Q: An arginine stands out on a target helix, a positive charge in a site otherwise made largely of small or nonpolar residues. The target is 5-carboxymethyl-2-hydroxymuconate isomerase from an Armatimonadota bacterium, and the binder is a 63-residue minibinder.

Target: MPHVVLEVTDNLPEAAEVGPLLAELAKAIGGIESVDPKAVKVYANVRQHWAMGQGASPGFCHLTICVLSGRPLELRRQMADRLYSVLRSHFSRSLASGLASSTLEVREMDAQTYRKG

Starting binder: NTPEELEAEEQELKKMLQKLFFLDHQMKKESPGADTPEMRLVAAMIARLEARLEEVEAEKAAQ

This is the structural model for those sequences.
């Protein structure tokens, strides 16, 4: 069911304590219609090696929300908006200073190839 | 202050903060868990600049 993956560069002050963010993301996605809270998984990659394009911020934070296909677009937008708000609140110092940029994407997984146990 | 002056100050504050965050990050990597006078000075400078950036952004919003 939902897999929520945080990618963040370790140069951000907020990256030192991702645990509270992961818990808040799990609560947020678990509260959305049709999501079974017991199926939610949220995890982070704190990157020690990265490169940014010319003119970009020195770091980034990115969320990927992976859900099974079949949910209407409006529900997927709600997921994006809700979790993006959480992401931006957590990284507010990095965002305000221009140290980081933030992005988020909802991806649909093919139910015919998804396996769970 | 004019909108142009506020924008210029905001960009300068962001540049300074980015450099200080880089320095802070490097210091913490080199001495994990340390709390040196230099680390405290950098943290204080960051806090002061963050406070000023908030003031500048609030003034911009009021225009």
């Amino acid at each position: 069911m939902p897999h929520v993956v945080l990618e963040v560069t370790d140069n951000l002050p907020e990256a030192a304590e991702v645990g509270p963010l992961l818990a808040e993301l799990a609560k947020a996605i678990g509260g959305i219609e049709s999501v079974d809270p017991k199926a939610v998984k949220v995890y982070a990659n704190v990157r020690q090696h990265w490169a940014m394009g010319q003119g970009a911020s020195p770091g980034f934070c990115h969320l990927t929300i992976c859900v099974l296909s079949g949910r209407p677009l409006e529900l997927r937008r709600q997921m994006a908006d809700r979790l993006y708000s959480v992401l931006r609140s957590h990284f507010s110092r990095s965002l305000a200073s221009g140290l980081a940029s933030s992005t988020l994407e909802v991806r649909e997984m093919d139910a015919q190839t998804y396996r769970k146990g | 202050n004019t909108p142009e002056e506020l924008e210029a100050e905001e960009q300068e504050l962001k540049k300074m903060l980015q450099k200080l965050f880089f320095l802070d990050h490097q210091m913490k990597k080199e001495s994990p868990g340390a709390d040196t006078p230099e680390m405290r000075l950098v943290a204080a400078m960051i806090a002061r600049l963050e406070a000023r950036l908030e003031e500048v952004e609030a003034e911009k919003a009021a225009q």

How do they meet?

A: Every structure and binding outcome here is computed, and none is measured. On the binder's first helix, Lys14 and Leu17 rest against target Ser97. Binder Gln18 hydrogen-bonds to the backbone of target Ser97 and Gly98 and lies against Gly98 and Leu99. Binder Phe21 sits among target Pro13, Arg93, Ser97 and Leu99, while binder His25 hydrogen-bonds to target Asp10 and touches Asn11. From the second helix, Glu50 forms a salt bridge with that arginine, Arg93, and Leu53 meets target Ala96. Each mutant is built on the best design so far, the reference, and compared with it.

Q: How would Lys14→Met change the binder's engagement with the target?

A: It greatly weakens predicted engagement. Lysine lies against target Ser97, whereas the mutant has no reliable placement. Methionine is similarly long but uncharged, so the charged tip may matter.

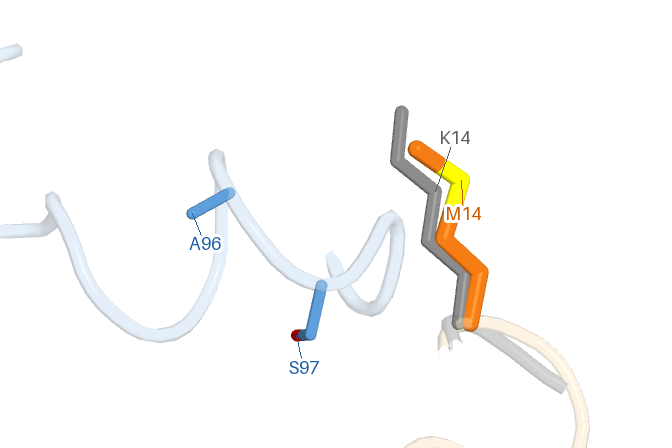
Lys14→Met overlaid on the reference pose near target Ala96 and Ser97, with the old side chain gray, the new one orange and target residues blue. Here and below, any dashes link polar atoms that lie close in one sampled model; some don't hold up in repeat predictions, and the text doesn't count them.

Q: True or false: Phe22→Gly/Ser31→Ala would boost affinity.

A: False; predicted affinity falls steeply. Neither Phe22 in the binder's first helix nor Ser31 in its loop has a steady target contact, so the contacts don't explain why the binding mode becomes uncertain.

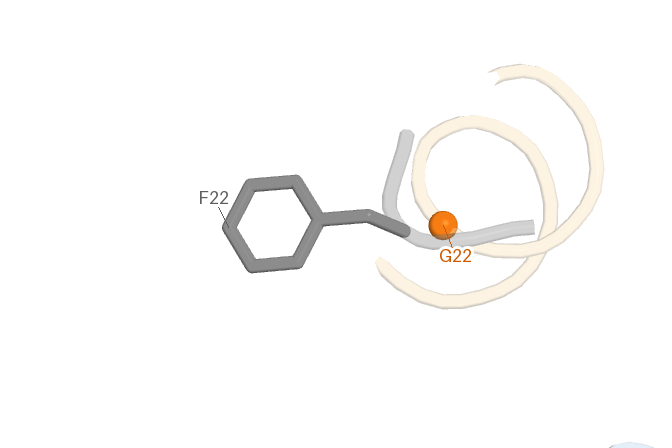
Phe22→Gly, with no target residue near enough to draw.

Q: With Leu17→Phe/Gln18→Ile/Glu50→Tyr, is binding tightened or loosened?

A: Loosened a great deal, by the look of the prediction, and no convincing complex emerges. Isoleucine cannot make glutamine's side-chain hydrogen bonds to the target backbone, tyrosine lacks the charge to pair with target Arg93, and phenylalanine adds bulk beside target Ser97. Any of these could contribute.

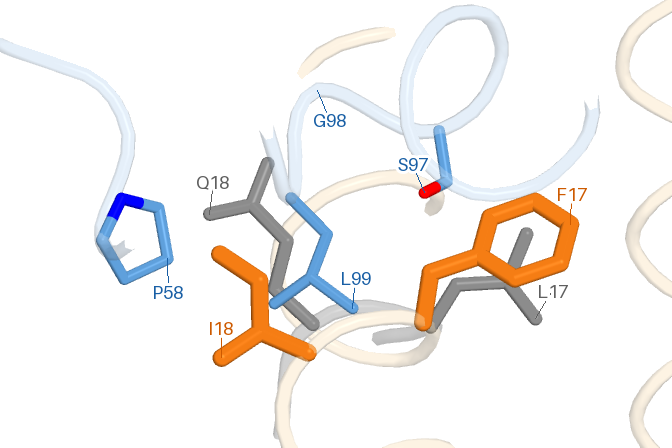
Gln18→Ile/Leu17→Phe with target Pro58, Ser97, Gly98 and Leu99.

Q: I only have budget for mutants that improve binding. Does Lys14→Asn qualify?

A: It doesn't; predicted binding drops sharply. The contact with target Ser97 gives way to an uncertain placement. Since polar asparagine and nonpolar methionine both fare badly, the position may need lysine's charge, perhaps together with its reach.

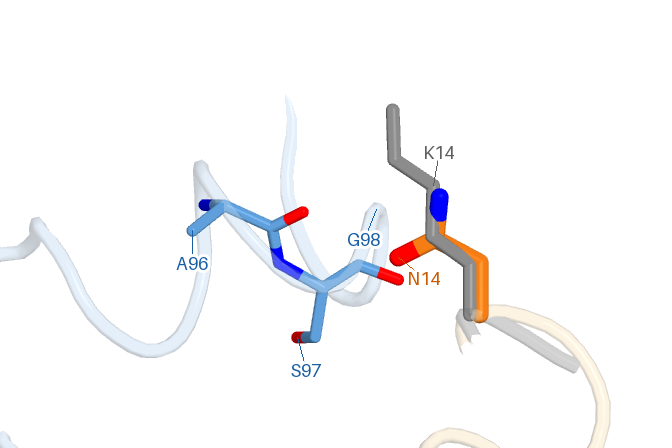
Lys14→Asn overlaid on the reference pose near target Ala96, Ser97 and Gly98.

Q: How would Glu57→Val change engagement?

A: It strengthens modelled engagement, and this mutant becomes the reference. The glutamate, on the second helix, only grazes target Ala96, and valine makes no lasting contact. Removing a negative charge at the rim might help, but no new contact accounts for the gain.

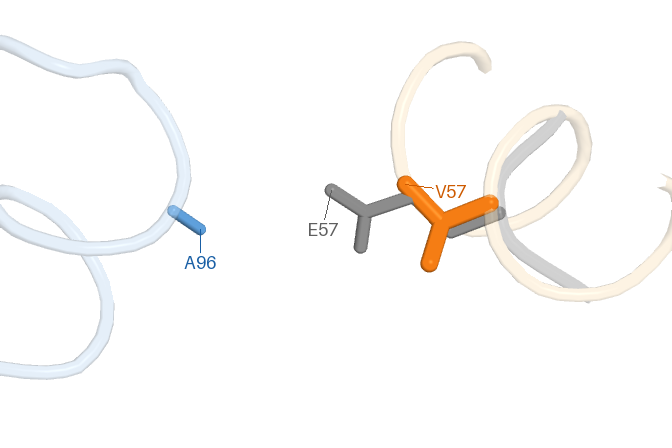
Glu57→Val with target Ala96.

Q: True or false: Phe21→Leu would raise affinity.

A: False; computed affinity goes far down. In the reference, the ring touches target Pro13, Arg93 and Leu99, while leucine keeps only Arg93. Other contacts shift too: binder Gln18, Phe22 and His25 gain packing against target Ser97, Asn11 and Leu12, respectively, while binder Leu17 and His25 lose their packing against target Ser97 and Asp10. Leucine is hydrophobic but seems too small to span the patch between the target's proline and leucine.

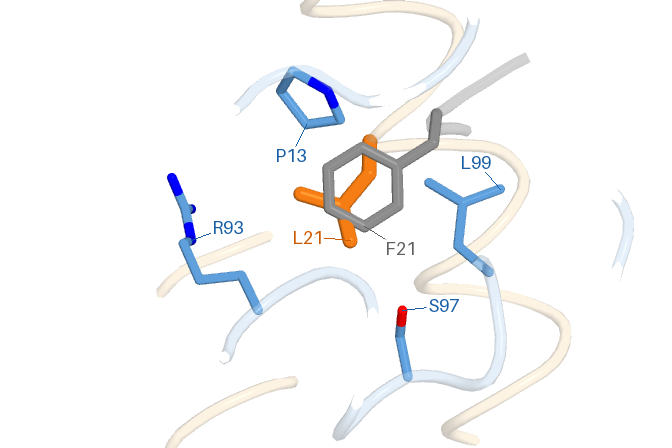
Phe21→Leu with target Pro13, Arg93, Ser97 and Leu99.

Q: Does Leu17→Phe/Gln18→Glu/His25→Val tighten or loosen binding?

A: It loosens predicted binding severely, leaving no dependable pose. Valine cannot reproduce histidine's hydrogen bonds to target Asp10. Glutamate has glutamine's shape but lacks its amide donor, probably a poor match for the backbone of target Ser97, and phenylalanine may crowd that same serine. Their separate effects are unknown.

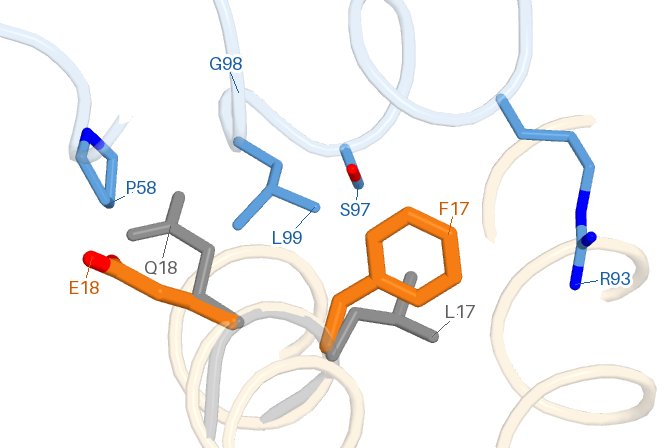
Gln18→Glu/Leu17→Phe overlaid on the reference pose near target Pro58, Arg93, Ser97, Gly98 and Leu99.

Q: Does Glu50→Asp/Leu53→Lys earn a place in my budget?

A: It doesn't; expected binding is much poorer, with the docking unresolved. Aspartate keeps the charge but is one carbon shorter and may not reach target Arg93. Lysine puts a charge where leucine meets the nonpolar target Ala96. Either could unsettle the second helix's hold.

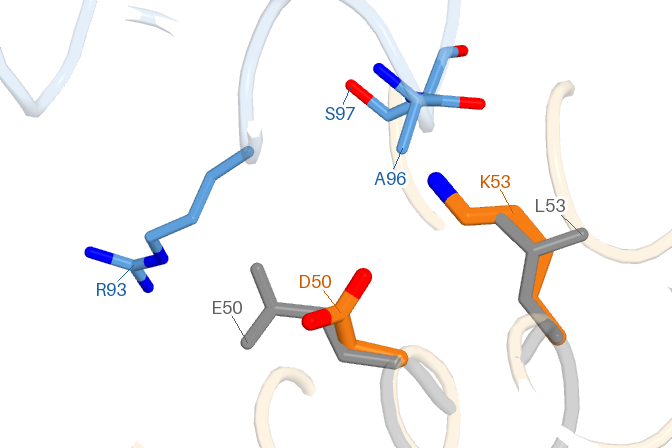
Leu53→Lys/Glu50→Asp overlaid on the reference pose near target Arg93, Ala96 and Ser97.

Q: What would Lys14→Tyr/Leu17→Gln/Glu50→Pro do to engagement?

A: It weakens predicted engagement drastically, and the binder finds no clear seat. Two side chains resting on target Ser97 change character, and the charge that pairs with target Arg93 disappears. Proline, lacking a backbone NH, may also distort the second helix.

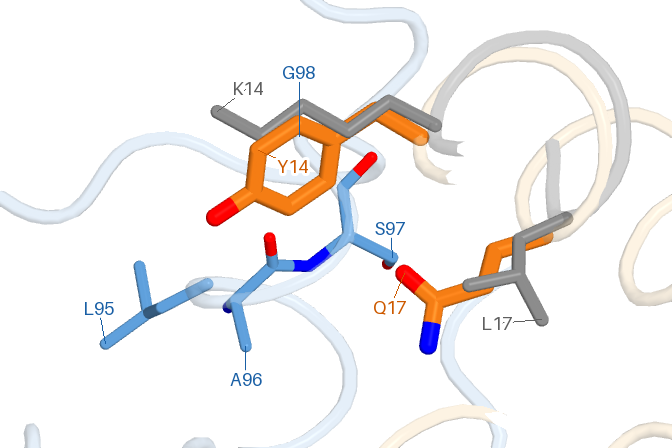
Lys14→Tyr/Leu17→Gln overlaid on the reference pose near target Leu95, Ala96, Ser97 and Gly98.

Q: True or false: Ser31→Ala/Arg48→Met would boost affinity.

A: False; predicted affinity stays about level, so the reference stands. Neither the loop position nor the second-helix position holds a target contact before or after, which fits the indifference.

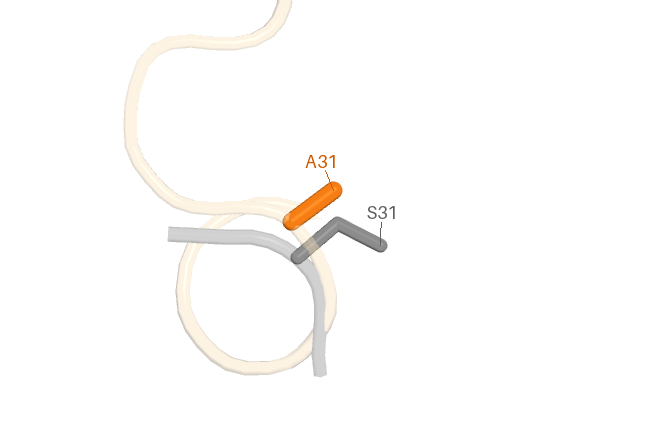
Ser31→Ala, with no target residue close enough to show.

Q: With Pro3→Ala/Phe22→Gly/Ala51→Lys, is binding tightened or loosened?

A: Tightened, according to the prediction, and all three join Val57 in the reference. Positions 3 and 22 on the first helix and 51 on the second have no steady target contact in either design, so the contacts offer no explanation and no single substitution gets the credit. Gly22 also appears in the much poorer Phe22→Gly/Ser31→Ala mutant, which suggests that the surrounding sequence matters.

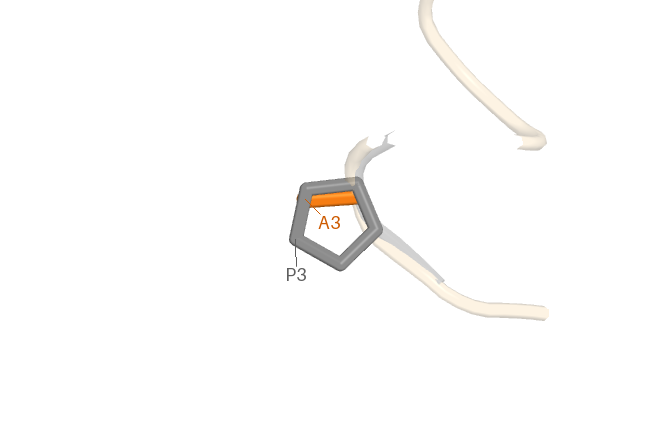
Pro3→Ala, with no target residue within drawing distance.

Q: If I pay only for improved binding, does Phe21→Leu/His25→Phe/Ala58→Glu qualify?

A: It doesn't; modelled binding falls a long way, with no trustworthy arrangement. Leu21 is already unfavorable alone in an earlier reference. Phenylalanine at 25 keeps a ring but lacks the nitrogens that let histidine bond to target Asp10, a possible further cost. Binder Ala58, on the second helix, has no regular contact to lose.

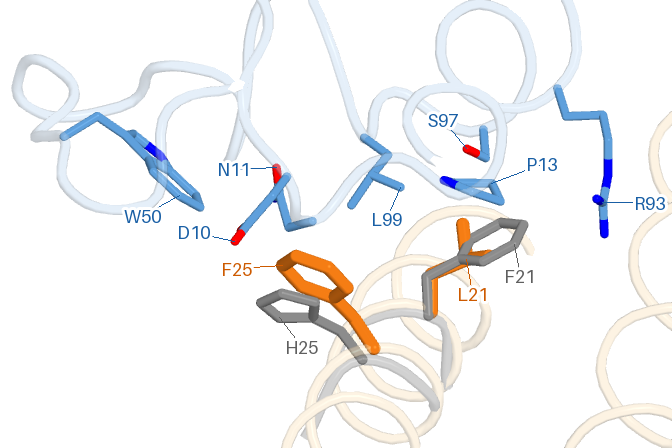
His25→Phe/Phe21→Leu overlaid on the reference pose near target Asp10, Asn11, Pro13, Trp50, Arg93, Ser97 and Leu99.

Q: How would Gln18→Trp/Glu50→Arg alter engagement?

A: It greatly weakens computed engagement and leaves the pose in doubt. In the reference, Gln18 fits against target Pro58 and Gly98 and bonds to the backbone of Ser97, a space where tryptophan may be too bulky. Arginine at 50 would face target Arg93 with a like charge, plausibly turning attraction into repulsion.

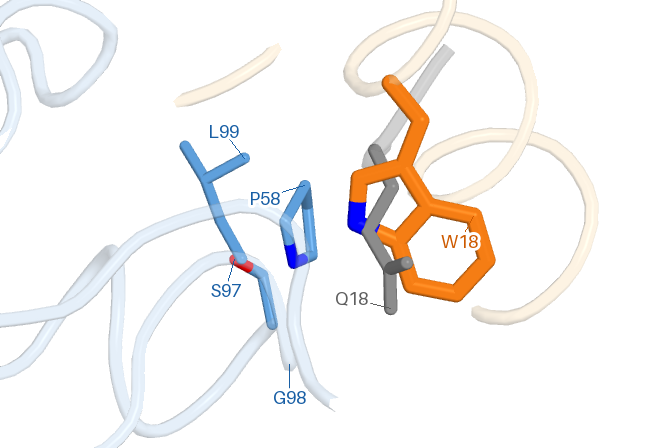
Gln18→Trp with target Pro58, Ser97, Gly98 and Leu99.

Q: True or false: Lys19→Met/Asp24→Gln would increase affinity.

A: True, predicted affinity goes up, and both are carried into the reference. These first-helix positions have no persistent target contact before or after. Glutamine generally suits a helix better than aspartate, so the pair might steady the segment bearing binder Phe21 and His25, but that is an inference, and neither substitution is isolated.

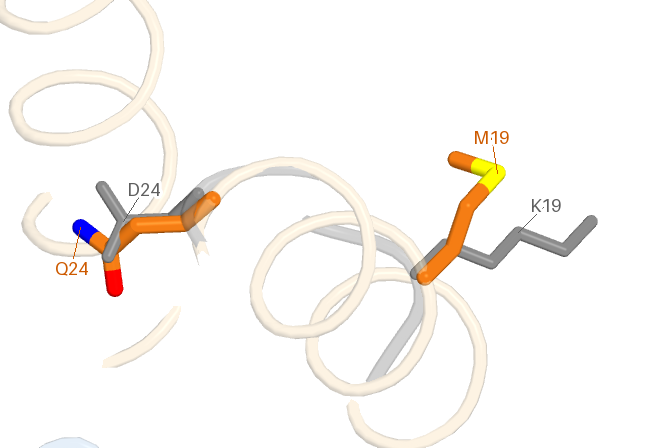
Asp24→Gln/Lys19→Met, with no target residue near enough to appear.

Q: Is binding tighter or looser with Gln18→Tyr/His25→Gln/Glu50→Asp?

A: Far looser in the prediction, with no well-defined complex. The reference uses these positions to bond to the backbone of target Ser97 and Gly98, to Asp10 and to Arg93. The replacements all have polar groups, but their lengths and shapes differ, which suggests that polarity without matching geometry is not enough.

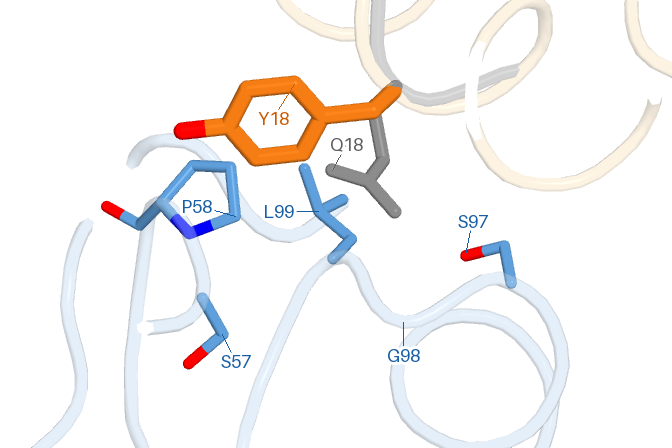
Gln18→Tyr overlaid on the reference pose near target Ser57, Pro58, Ser97, Gly98 and Leu99.

Q: On the same budget, does Ile46→Asn qualify?

A: It doesn't; predicted binding is much weaker. This second-helix isoleucine only brushes target Arg93, and asparagine has no steady contact. So small a change hardly explains the loss. Isoleucine may instead help the binder's helices pack together, a job that polar asparagine does poorly.

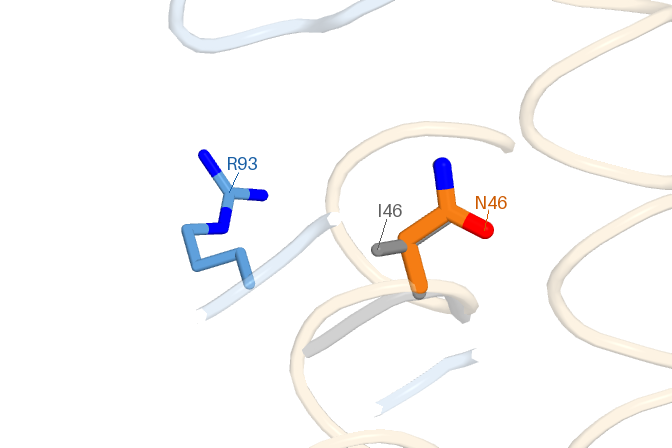
Ile46→Asn with target Arg93.

Q: Which design comes out best overall?

A: The one carrying Pro3→Ala/Lys19→Met/Phe22→Gly/Asp24→Gln/Ala51→Lys/Glu57→Val. It is predicted to bind far better than the start, with a confidently modelled interface.

Its sequence is: NTAEELEAEEQELKKMLQMLFGLQHQMKKESPGADTPEMRLVAAMIARLEKRLEEVVAEKAAQ

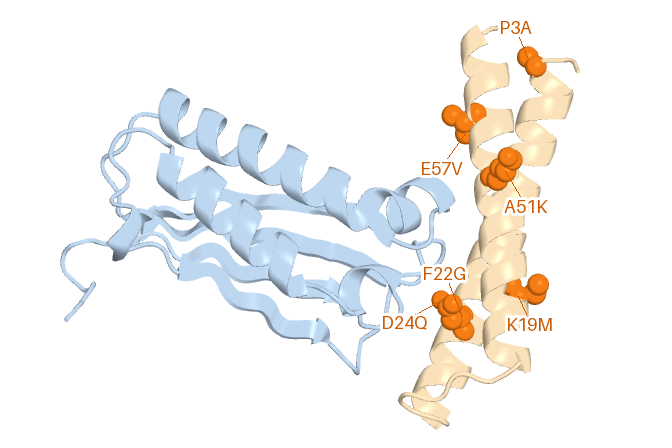
The whole final complex, with the target pale blue, the binder pale orange and side chains that differ from the start as orange spheres.

Q: What does this target want from a binder?

A: The predictions favor an aromatic Phe21 spanning target Pro13 and Leu99, the amide of Gln18 bonding to the target backbone at Ser97 and Gly98, and His25 hydrogen-bonding to target Asp10. They also favor the long, acidic Glu50 opposite target Arg93, with a long, positive Lys14 and an aliphatic Leu17 against target Ser97. Single substitutions support keeping Lys14, Phe21 and the hydrophobic Ile46, while the case for the others rests on their contacts and on combined mutants.

The predicted gains all come from positions without steady target contacts, so those are the places to explore, though changes there can also cost heavily. At the interface, the predictions argue against shrinking the ring at 21 or neutralizing 14 and, less directly, against adding bulk at 17 or 18, disturbing the hydrogen bonds at 18 or 25, and shortening, removing or reversing the charge-bearing side chain at 50.